# Fitting a nanobody to MJ0448

Charged and polar groups are comfortable in water, so a binder that covers them must offer new partners in return. This site on MJ0448, an uncharacterized protein from Methanocaldococcus jannaschii, mixes such groups with aromatic and aliphatic side chains across loops and helices. All structures and outcomes here are computed rather than measured, with each effect judged by comparing modelled interfaces.

Target sequence: MIKILVDNTAYKKFFAQHGFSALIEINNKRILFDAGQNSITLRENLRLFNEKEGFDYIVLSHGHYDHCDGLKYVIENDLINGKVIAHKDAFLDKYAGNRYIGIDEEIKEYLLKKADLEIIEEPYKIDKDIIVSGYVPREYEYEMEEFQCIKDGKRVKDEVNDDMFLIAKGILITGCSHSGIINVVEYGKKLSEIKGVLGGFHLVGVSDNYLNRIVDYFKSQDFWIMPMHCTGFKALTKLSQLNNFVYGHVGKIIGI

Starting nanobody: QVQLVESGGGMVQPGGSLRLSCAASGFTFSDYAMSWVRRAPGKGPEWVSTISYSGGSTSYADSVKGRFTISRDNAKNTLYLQMNSLKPEDTALYYCARDEIYGFESGFDYWGQGTQVTVSS

In silico complex, binder last:
């Protein structure tokens, strides 16, 4: 089972918020992929799903606040039963212009000092059906927003090398695809058979030429797509015309 | 207070050009993606174009591709829309809108009052 816990769109009784989170439950493992932006939304959507148990793994797709800061609820309620998986760059101080966009400082401190933190760069198997990508190779041209981070006391360009995805029984789950959605999917194909792709494709503000290339790419694929979160309205209007499009929202349950 | 003030609208003949401006104040302009949205008579809002906070990425509705160019000057807190090869179908009230930071949402949280563009033969 995959349950969408946080997204910019919610159905019926669920709460929407800018951010992403999914619960993956297979092979007696409970995996939280991202945690959204805040405690209240994550808590209430878990309650509405009647999800009371802790998590055996937490996977951070990357170190942005709208994917990590819902961990405040998880930490305060002692819901981490096992490992937290992230890339080392997830913990950098991250900026867009002058605005801080990284992980909340108290959450970062807890993860670095108290959690059972597994830092990865290469593919990591949780079990036979579950793989976390690690660093995503940038083999295909893509467009990315300009981000910055602090390295060695200096503000530098942030390439978001911490962007990661998870595959569970052929379903690829991505937070924002800051490595480029084609790079995400093509690397995912090297790791597993792909039956579906869900999450943020980060197509807001991209050029028309790039967007048309993305639409053509997915038109030719044999798997379904569920673009959410940071994909953007214009991209959704084009992608929703494809035969393999699935509408995503908080409250969605995907059988696996 | 966030303020967005559009200007540069007017009446033009088909094939003509206009340049719209949007003066922004009350927030850090360079932290936000910005959009142009238009409302034709008797129709709902139609998204026209978006520009990233730095100006590094732009996107356009199919109806305006190749004719309209969005740009920004972060030093002057100003958003622009260069409109060329104007058609009667471009007649609308044009709004400057502030997007969410990073475009994580397709929603807009602040709008200007709009500037009227009329293309008539």
């Amino acid at each position: 089972m995959i349950k969408i816990l946080v997204d910019n769109t919610a159905y019926k009784k669920f709460f929407a918020q800018h951010g992403f989170s999914a619960l993956i439950e297979i092979n007696n493992k409970r995996i939280l992929f991202d945690a959204g932006q805040n405690s209240i939304t994550l808590r209430e959507n878990l309650r509405l799903f009647n999800e009371k148990e802790g998590f055996d793994y937490i996977v951070l797709s990357h170190g942005h606040y709208d994917h990590c800061d819902g961990l405040k609820y998880v930490i305060e309620n002692d819901l981490i039963n096992g490992k937290v998986i992230a890339h080392k760059d997830a913990f950098l101080d991250k900026y867009a212009g002058n605005r801080y966009i990284g992980i909340d400082e108290e959450i970062k401190e807890y993860l670095l000092k108290k959690a059972d933190l597994e830092i990865i760069e290469e593919p990591y198997k949780i079990d036979k059906d579950i793989i976390v990508s690690g660093y995503v190779p940038r083999e295909y041209e893509y467009e990315m927003e300009e981000f910055q981070c602090i390295k060695d006391g200096k503000r530098v360009k942030d390439e978001v090398n911490d962007d990661m995805f998870l595959i569970a029984k052929g379903i690829l789950i991505t937070g924002c695809s800051h490595s480029g959605i084609i790079n995400v999917v093509e690397y995912g194909k090297k790791l597993s058979e792909i039956k579906g792709v869900l999450g943020g494709f980060h197509l807001v503000g991209v050029s028309d030429n790039y967007l048309n290339r993305i639409v053509d790419y997915f038109k030719s694929q044999d798997f379904w797509i569920m673009p959410m979160h940071c994909t953007g309205f214009k991209a959704l209007t084009k992608l929703s015309q494809l035969n393999n499009f699935v509408y995503g929202h908080v409250g969605k349950i995907i059988g696996i | 207070q966030v303020q967005l003030v559009e200007s540069g609208g007017g009446m033009v003949q088909p094939g003509g050009s206009l340049r719209l401006s949007c003066a922004a104040s009350g927030f850090t302009f360079s932290d936000y993606a910005m959009s142009w949205v238009r409302r034709a008579p008797g129709k709902g809002p139609e998204w026209v174009s978006t520009i990233s906070y730095s100006g590094g990425s732009t996107s356009y509705a199919d109806s305006v591709k190749g004719r309209f160019t969005i740009s920004r000057d972060n030093a002057k807190n100003t958003l622009y829309l260069q409109m060329n090869s104007l058609k009667p179908e471009d007649t609308a009230l044009y709004y400057c809108a502030r997007d969410e930071i990073y475009g994580f949402e397709s929603g807009f949280d602040y709008w200007g009052q709009g500037t009227q563009v009329t293309v008539s033969s």

Numbering runs sequentially along each chain and follows no antibody scheme. CDR1, CDR2 and CDR3 are the nanobody's binding loops. Each variant is built on the current lead, initially the starting nanobody, which has no reliable placement on the target.

## Variant 1

Problem: What happens with valine in place of Thr50 in CDR2 and tyrosine in place of Gly103 in CDR3?

Solution: Predicted binding stays just as poor. Removing a hydroxyl in one loop and adding a ring in another yields no dependable pose, and neither mutation is kept.

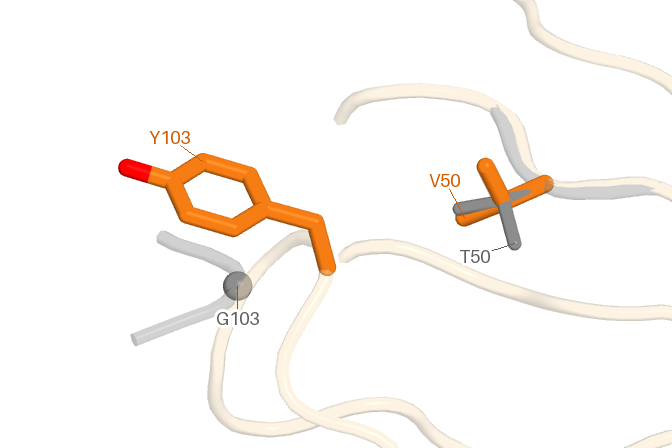
Valine in place of Thr50 and tyrosine in place of Gly103, with the old binder overlaid on the new pose; old side chains are gray, new ones orange and target residues blue, though none is near enough to appear here. Only one of the repeated predictions is pictured each time, with dashes for its possible hydrogen bonds; a bond that most other predictions lack is treated as absent in the text.

## Variant 2

Problem: How does the nanobody fare with tryptophan in place of Tyr102 in CDR3?

Solution: No better, in predicted binding. The larger ring leaves the placement uncertain, so there are no trustworthy contacts to interpret. The starting design remains the lead.

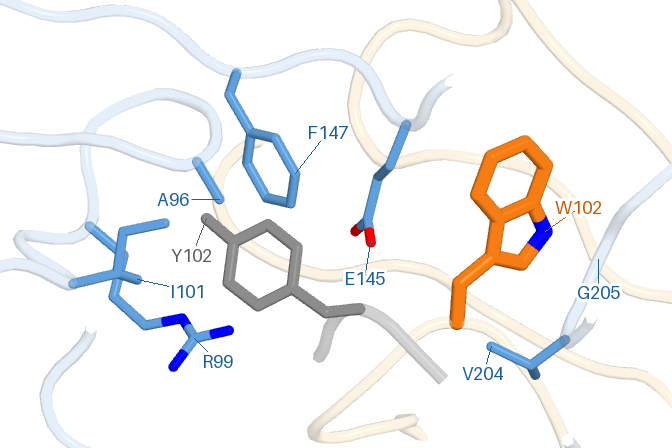
Tryptophan in place of Tyr102, with target residues including Arg99, Glu145 and Phe147.

## Variant 3

Problem: What about aspartate in place of Tyr102 and tyrosine in place of Gly103?

Solution: Predicted binding is equally weak. Shifting the ring one step along CDR3 and adding a negative charge does not settle the pose, and both mutations are dropped.

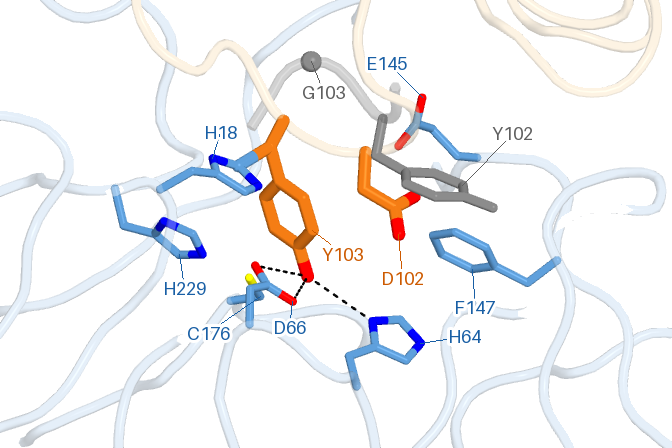
Aspartate in place of Tyr102 and tyrosine in place of Gly103, near target His18, His64, Asp66 and His229.

## Variant 4

Problem: CDR3 takes tryptophan in place of Tyr102, aspartate in place of Gly103 and tyrosine in place of Phe104. What follows?

Solution: Predicted binding remains at the same low level. This bulkier, more acidic loop finds no convincing fit, so the lead stands.

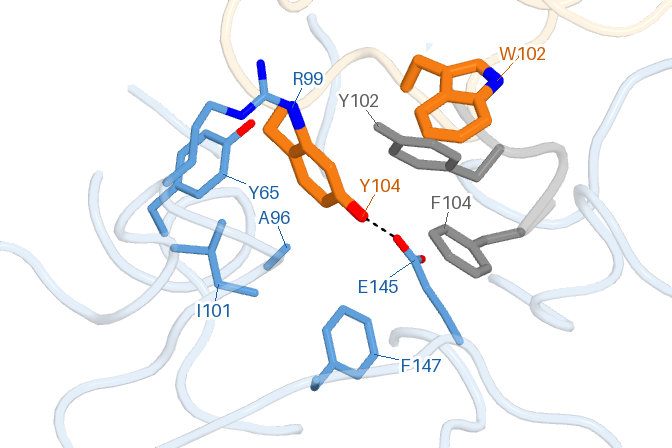
Tryptophan in place of Tyr102 and tyrosine in place of Phe104, old binder overlaid, with target Tyr65, Arg99 and Phe147.

## Variant 5

Problem: What comes of tryptophan in place of both Tyr53 in CDR2 and Tyr102 in CDR3?

Solution: The prediction is as poor as before. Extra aromatic surface in both loops still leaves the binding position unresolved, and the variant is set aside.

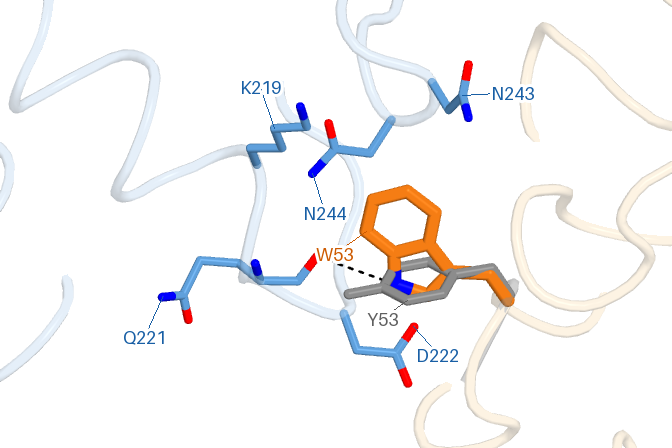
Tryptophan in place of Tyr53, old binder overlaid, with target Lys219, Gln221 and Asp222.

## Variant 6

Problem: What is the effect of arginine in place of Ala33 in CDR1 and glutamate in place of Lys65 in the framework?

Solution: Predicted binding is stronger, and this becomes the current lead. A credible pose emerges in which binder Arg33 lies against target Tyr65 and forms a salt bridge with target Asp69. Binder Glu65 only grazes target Asn98.

Arginine offers reach and charge that alanine lacks, making it a plausible contributor, but neither mutation is tested alone.

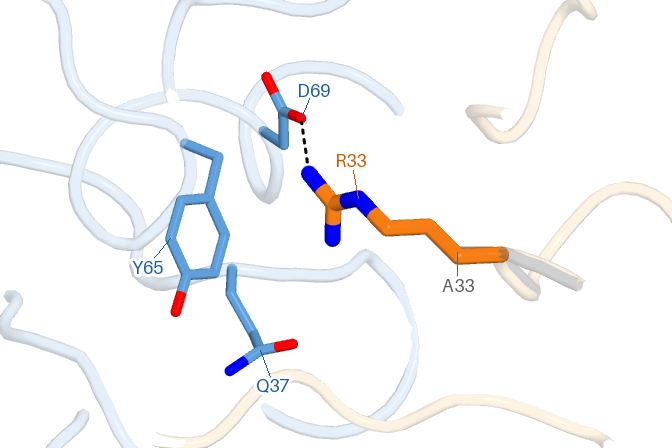
Arginine in place of Ala33, old binder overlaid, with target Gln37, Tyr65 and Asp69.

## Variant 7

Problem: How does this lead respond to tryptophan in place of Tyr53 and threonine in place of Ile101 in CDR3?

Solution: Predicted binding weakens, and the lead is retained. In the lead, binder Tyr53 hydrogen-bonds to the backbone of target Gln37 and rests on target Asp69 and Asp104. Binder Ile101 bonds to the same glutamine through its own backbone and leans on target Tyr65.

The variant has no reliable pose. Losing the tyrosine hydroxyl, the isoleucine's nonpolar bulk, or both could be responsible.

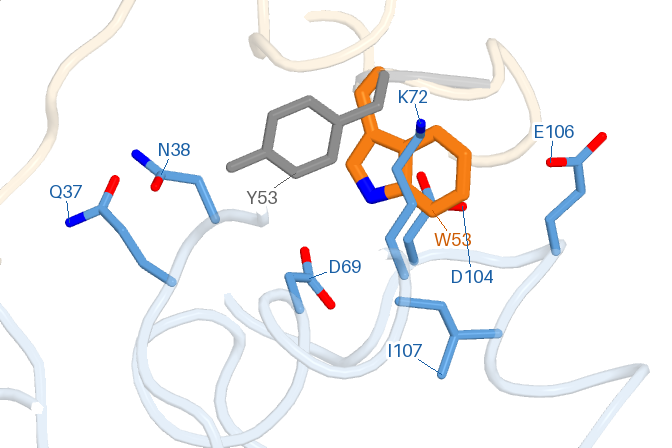
Tryptophan in place of Tyr53, with target Gln37, Asp69, Lys72 and Asp104.

## Variant 8

Problem: What results from glutamate in place of Thr28 in CDR1, threonine in place of Ile101 and tryptophan in place of Tyr102?

Solution: Weaker predicted binding, so nothing carries forward. Binder Thr28 has no consistent contact to lose, but Ile101 and Tyr102 sit against target Tyr65 and His18, respectively. Altering these neighbours together may unseat CDR3, though the new placement is too uncertain to tell.

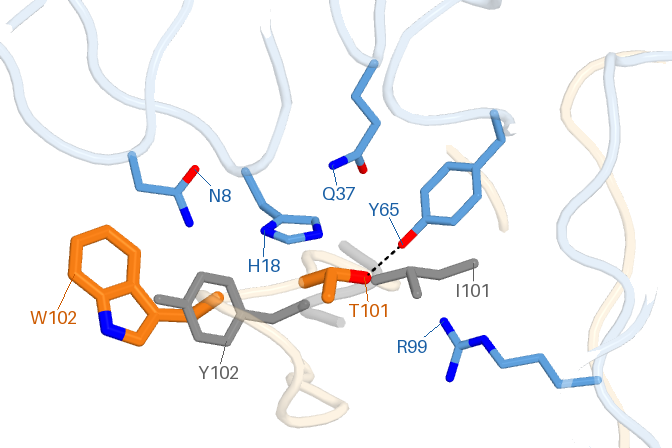
Threonine in place of Ile101 and tryptophan in place of Tyr102, with target His18, Gln37 and Tyr65.

## Variant 9

Problem: What does tryptophan in place of Tyr102 do alongside tyrosine in place of Gly103?

Solution: Predicted binding is about the same, and the lead stays. Binder residue 102 moves from target His18 to a patch including Tyr65, Ala96, Glu145 and Phe147. Residue 103 trades backbone hydrogen bonds with target His18 and Tyr65 for packing against His18 and Val204.

Binder Ser30 gains hydrogen bonds to target Lys72, while binder Arg33 loses its salt bridge and approaches the like-charged target Arg99. Gains and losses appear to cancel.

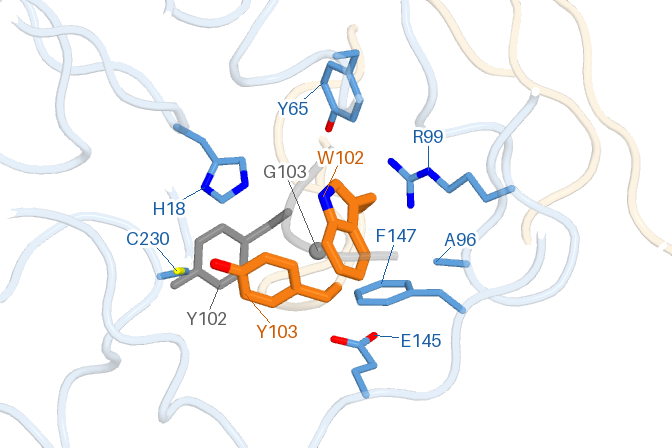
Tryptophan in place of Tyr102 and tyrosine in place of Gly103, old binder overlaid, with target His18, Tyr65 and Phe147.

## Variant 10

Problem: Consider glutamate in place of Thr28, tryptophan in place of Tyr53, threonine in place of Ile101 and tyrosine in place of Gly103. What is the result?

Solution: Binding is predicted to be weaker, and the set is discarded. In the lead, residues 53, 101 and 103 all hydrogen-bond to the target. Changing them together may disturb that network, but without a dependable pose the cause stays open.

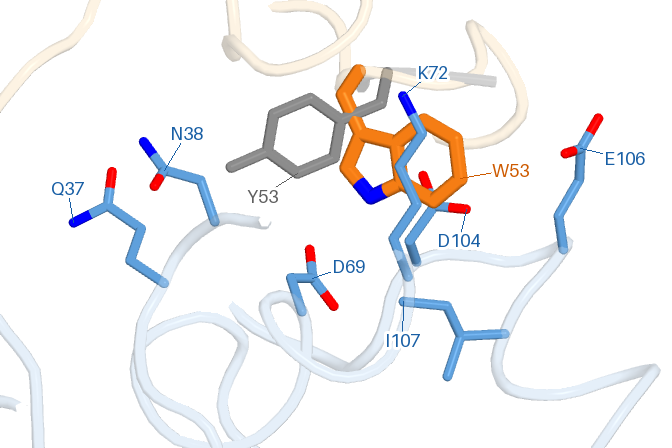
Tryptophan in place of Tyr53, with target Gln37, Asp69, Asp104 and Ile107.

## Variant 11

Problem: What if the mutations are glutamate in place of Thr28, threonine in place of Ile101 and tyrosine in place of Gly103?

Solution: Predicted binding is again weaker than the lead's, and the variant is dropped. Keeping Tyr53 does not preserve the pose. Every weakened variant so far carries Thr101, suggesting that this lead relies on isoleucine against target Tyr65, although threonine never appears alone.

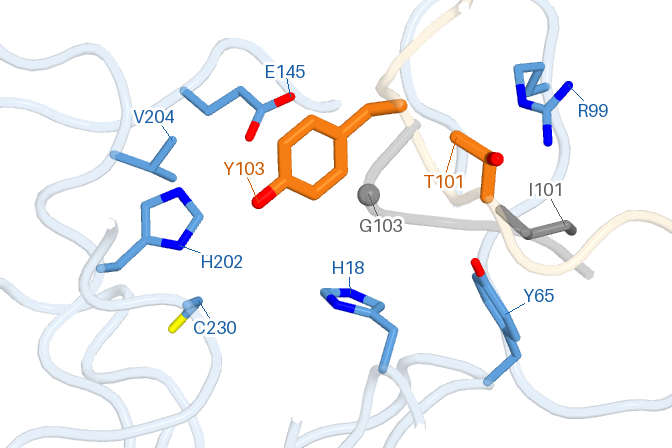
Threonine in place of Ile101 and tyrosine in place of Gly103, with target His18, Tyr65, Arg99 and Val204.

## Variant 12

Problem: How do aspartate in place of Ser30 in CDR1, valine in place of Thr50, tryptophan in place of Tyr53 and tyrosine in place of Gly103 perform together?

Solution: They strengthen predicted binding, and all four enter the lead. Where serine only brushes target Lys72, binder Asp30 makes a salt bridge and a backbone hydrogen bond. Binder Trp53 gives up the bond to target Gln37 but extends its packing beyond Asp69 and Asp104 to Lys72, Glu106 and Ile107.

Binder Tyr103 exchanges glycine's backbone bonds for contact with target His202 and Val204, while residue 50 stays peripheral. Charge pairing and broader packing plausibly outweigh the loss of binder Arg33's salt bridge, but no mutation can be credited individually.

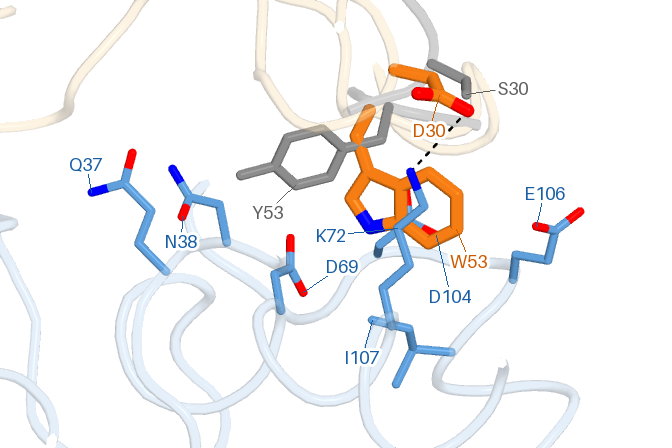
Aspartate in place of Ser30 and tryptophan in place of Tyr53, with target Asp69, Lys72, Asp104 and Ile107.

## Variant 13

Problem: On this lead, what do glutamate in place of Thr28 and threonine in place of Ile101 do?

Solution: Predicted binding grows stronger, and both are kept. Unlike threonine, binder Glu28 reaches the target, lying against Ile40 and pairing with the positive Arg43. Binder residue 101, previously resting on target Arg99, now bonds to it through the backbone and hydrogen-bonds to target His18. Binder Asp31 also gains contacts along target Asn38 to Ile40.

Context matters: this design differs from variant 10 only by Asp30 and Val50, so one or both seem to let the other mutations fit.

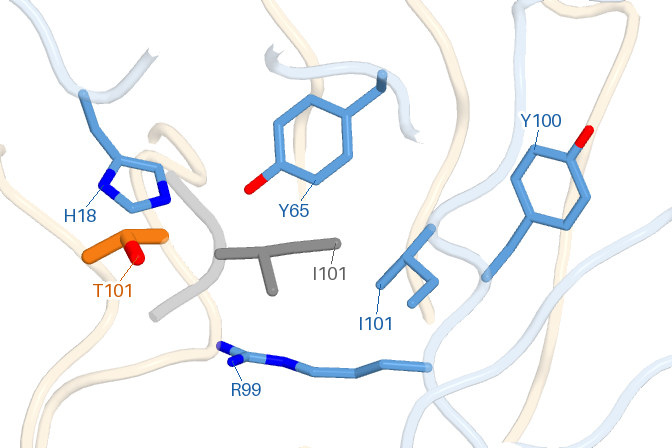
Threonine in place of Ile101, with target His18, Tyr65 and Arg99.

## Variant 14

Problem: What happens in CDR3 with tyrosine in place of Glu100 and leucine in place of Tyr102?

Solution: Predicted binding is far weaker, and the lead holds. Binder Glu100 hydrogen-bonds to the backbone of target His18 and, through its own backbone, to target Gln37 and Tyr65. Its replacement merely skims the surface.

Binder Tyr102 covers target Ala96, Ile101, Glu145 and Phe147, whereas leucine makes only glancing contact with target His18. Losing a polar anchor and an aromatic contact together probably explains the drop, in unknown proportions.

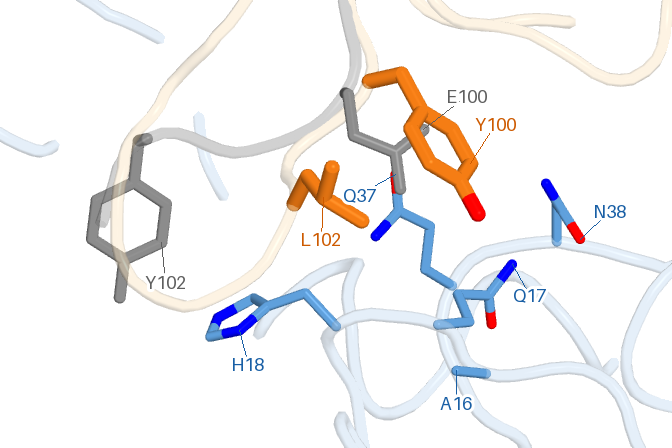
Tyrosine in place of Glu100 and leucine in place of Tyr102, old binder overlaid, with target Gln17, His18 and Gln37.

## What the target wants

The best design is variant 13, with far stronger predicted binding than the start and a moderately confident interface. It carries Glu28, Asp30, Arg33, Val50, Trp53, Glu65, Thr101 and Tyr103.

Final sequence: QVQLVESGGGMVQPGGSLRLSCAASGFEFDDYRMSWVRRAPGKGPEWVSVISWSGGSTSYADSVEGRFTISRDNAKNTLYLQMNSLKPEDTALYYCARDETYYFESGFDYWGQGTQVTVSS

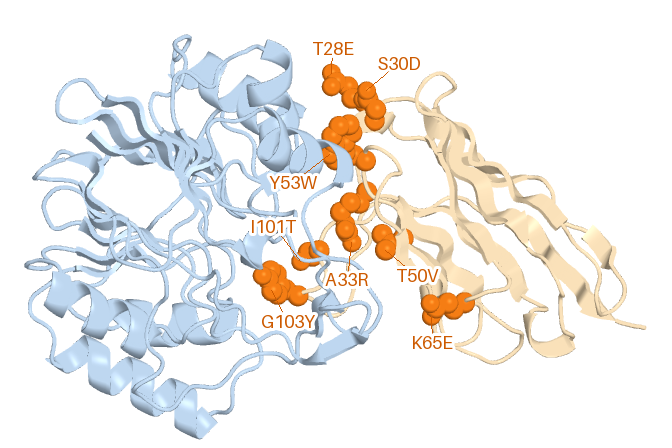
The final complex, with the target pale blue, the binder pale orange and the mutated side chains as orange spheres.

In CDR1, the predictions favor acidic residues at 28, 30 and 31 facing target Arg43 and Lys72, with arginine at 33 against target Tyr65. In CDR2, they favor a broad ring at 53, flanked by serines that hydrogen-bond to target Asp104.

In CDR3, they favor polar Glu100 and Thr101 at target His18, and Asp99 paired with target Arg99. Aromatic rings at binder positions 102 and 103 cover the patches around target Phe147 and Val204.

The predictions argue against replacing binder Glu100 and Tyr102 together, introducing Thr101 without Asp30 and Val50, or relying on larger rings alone to establish a pose.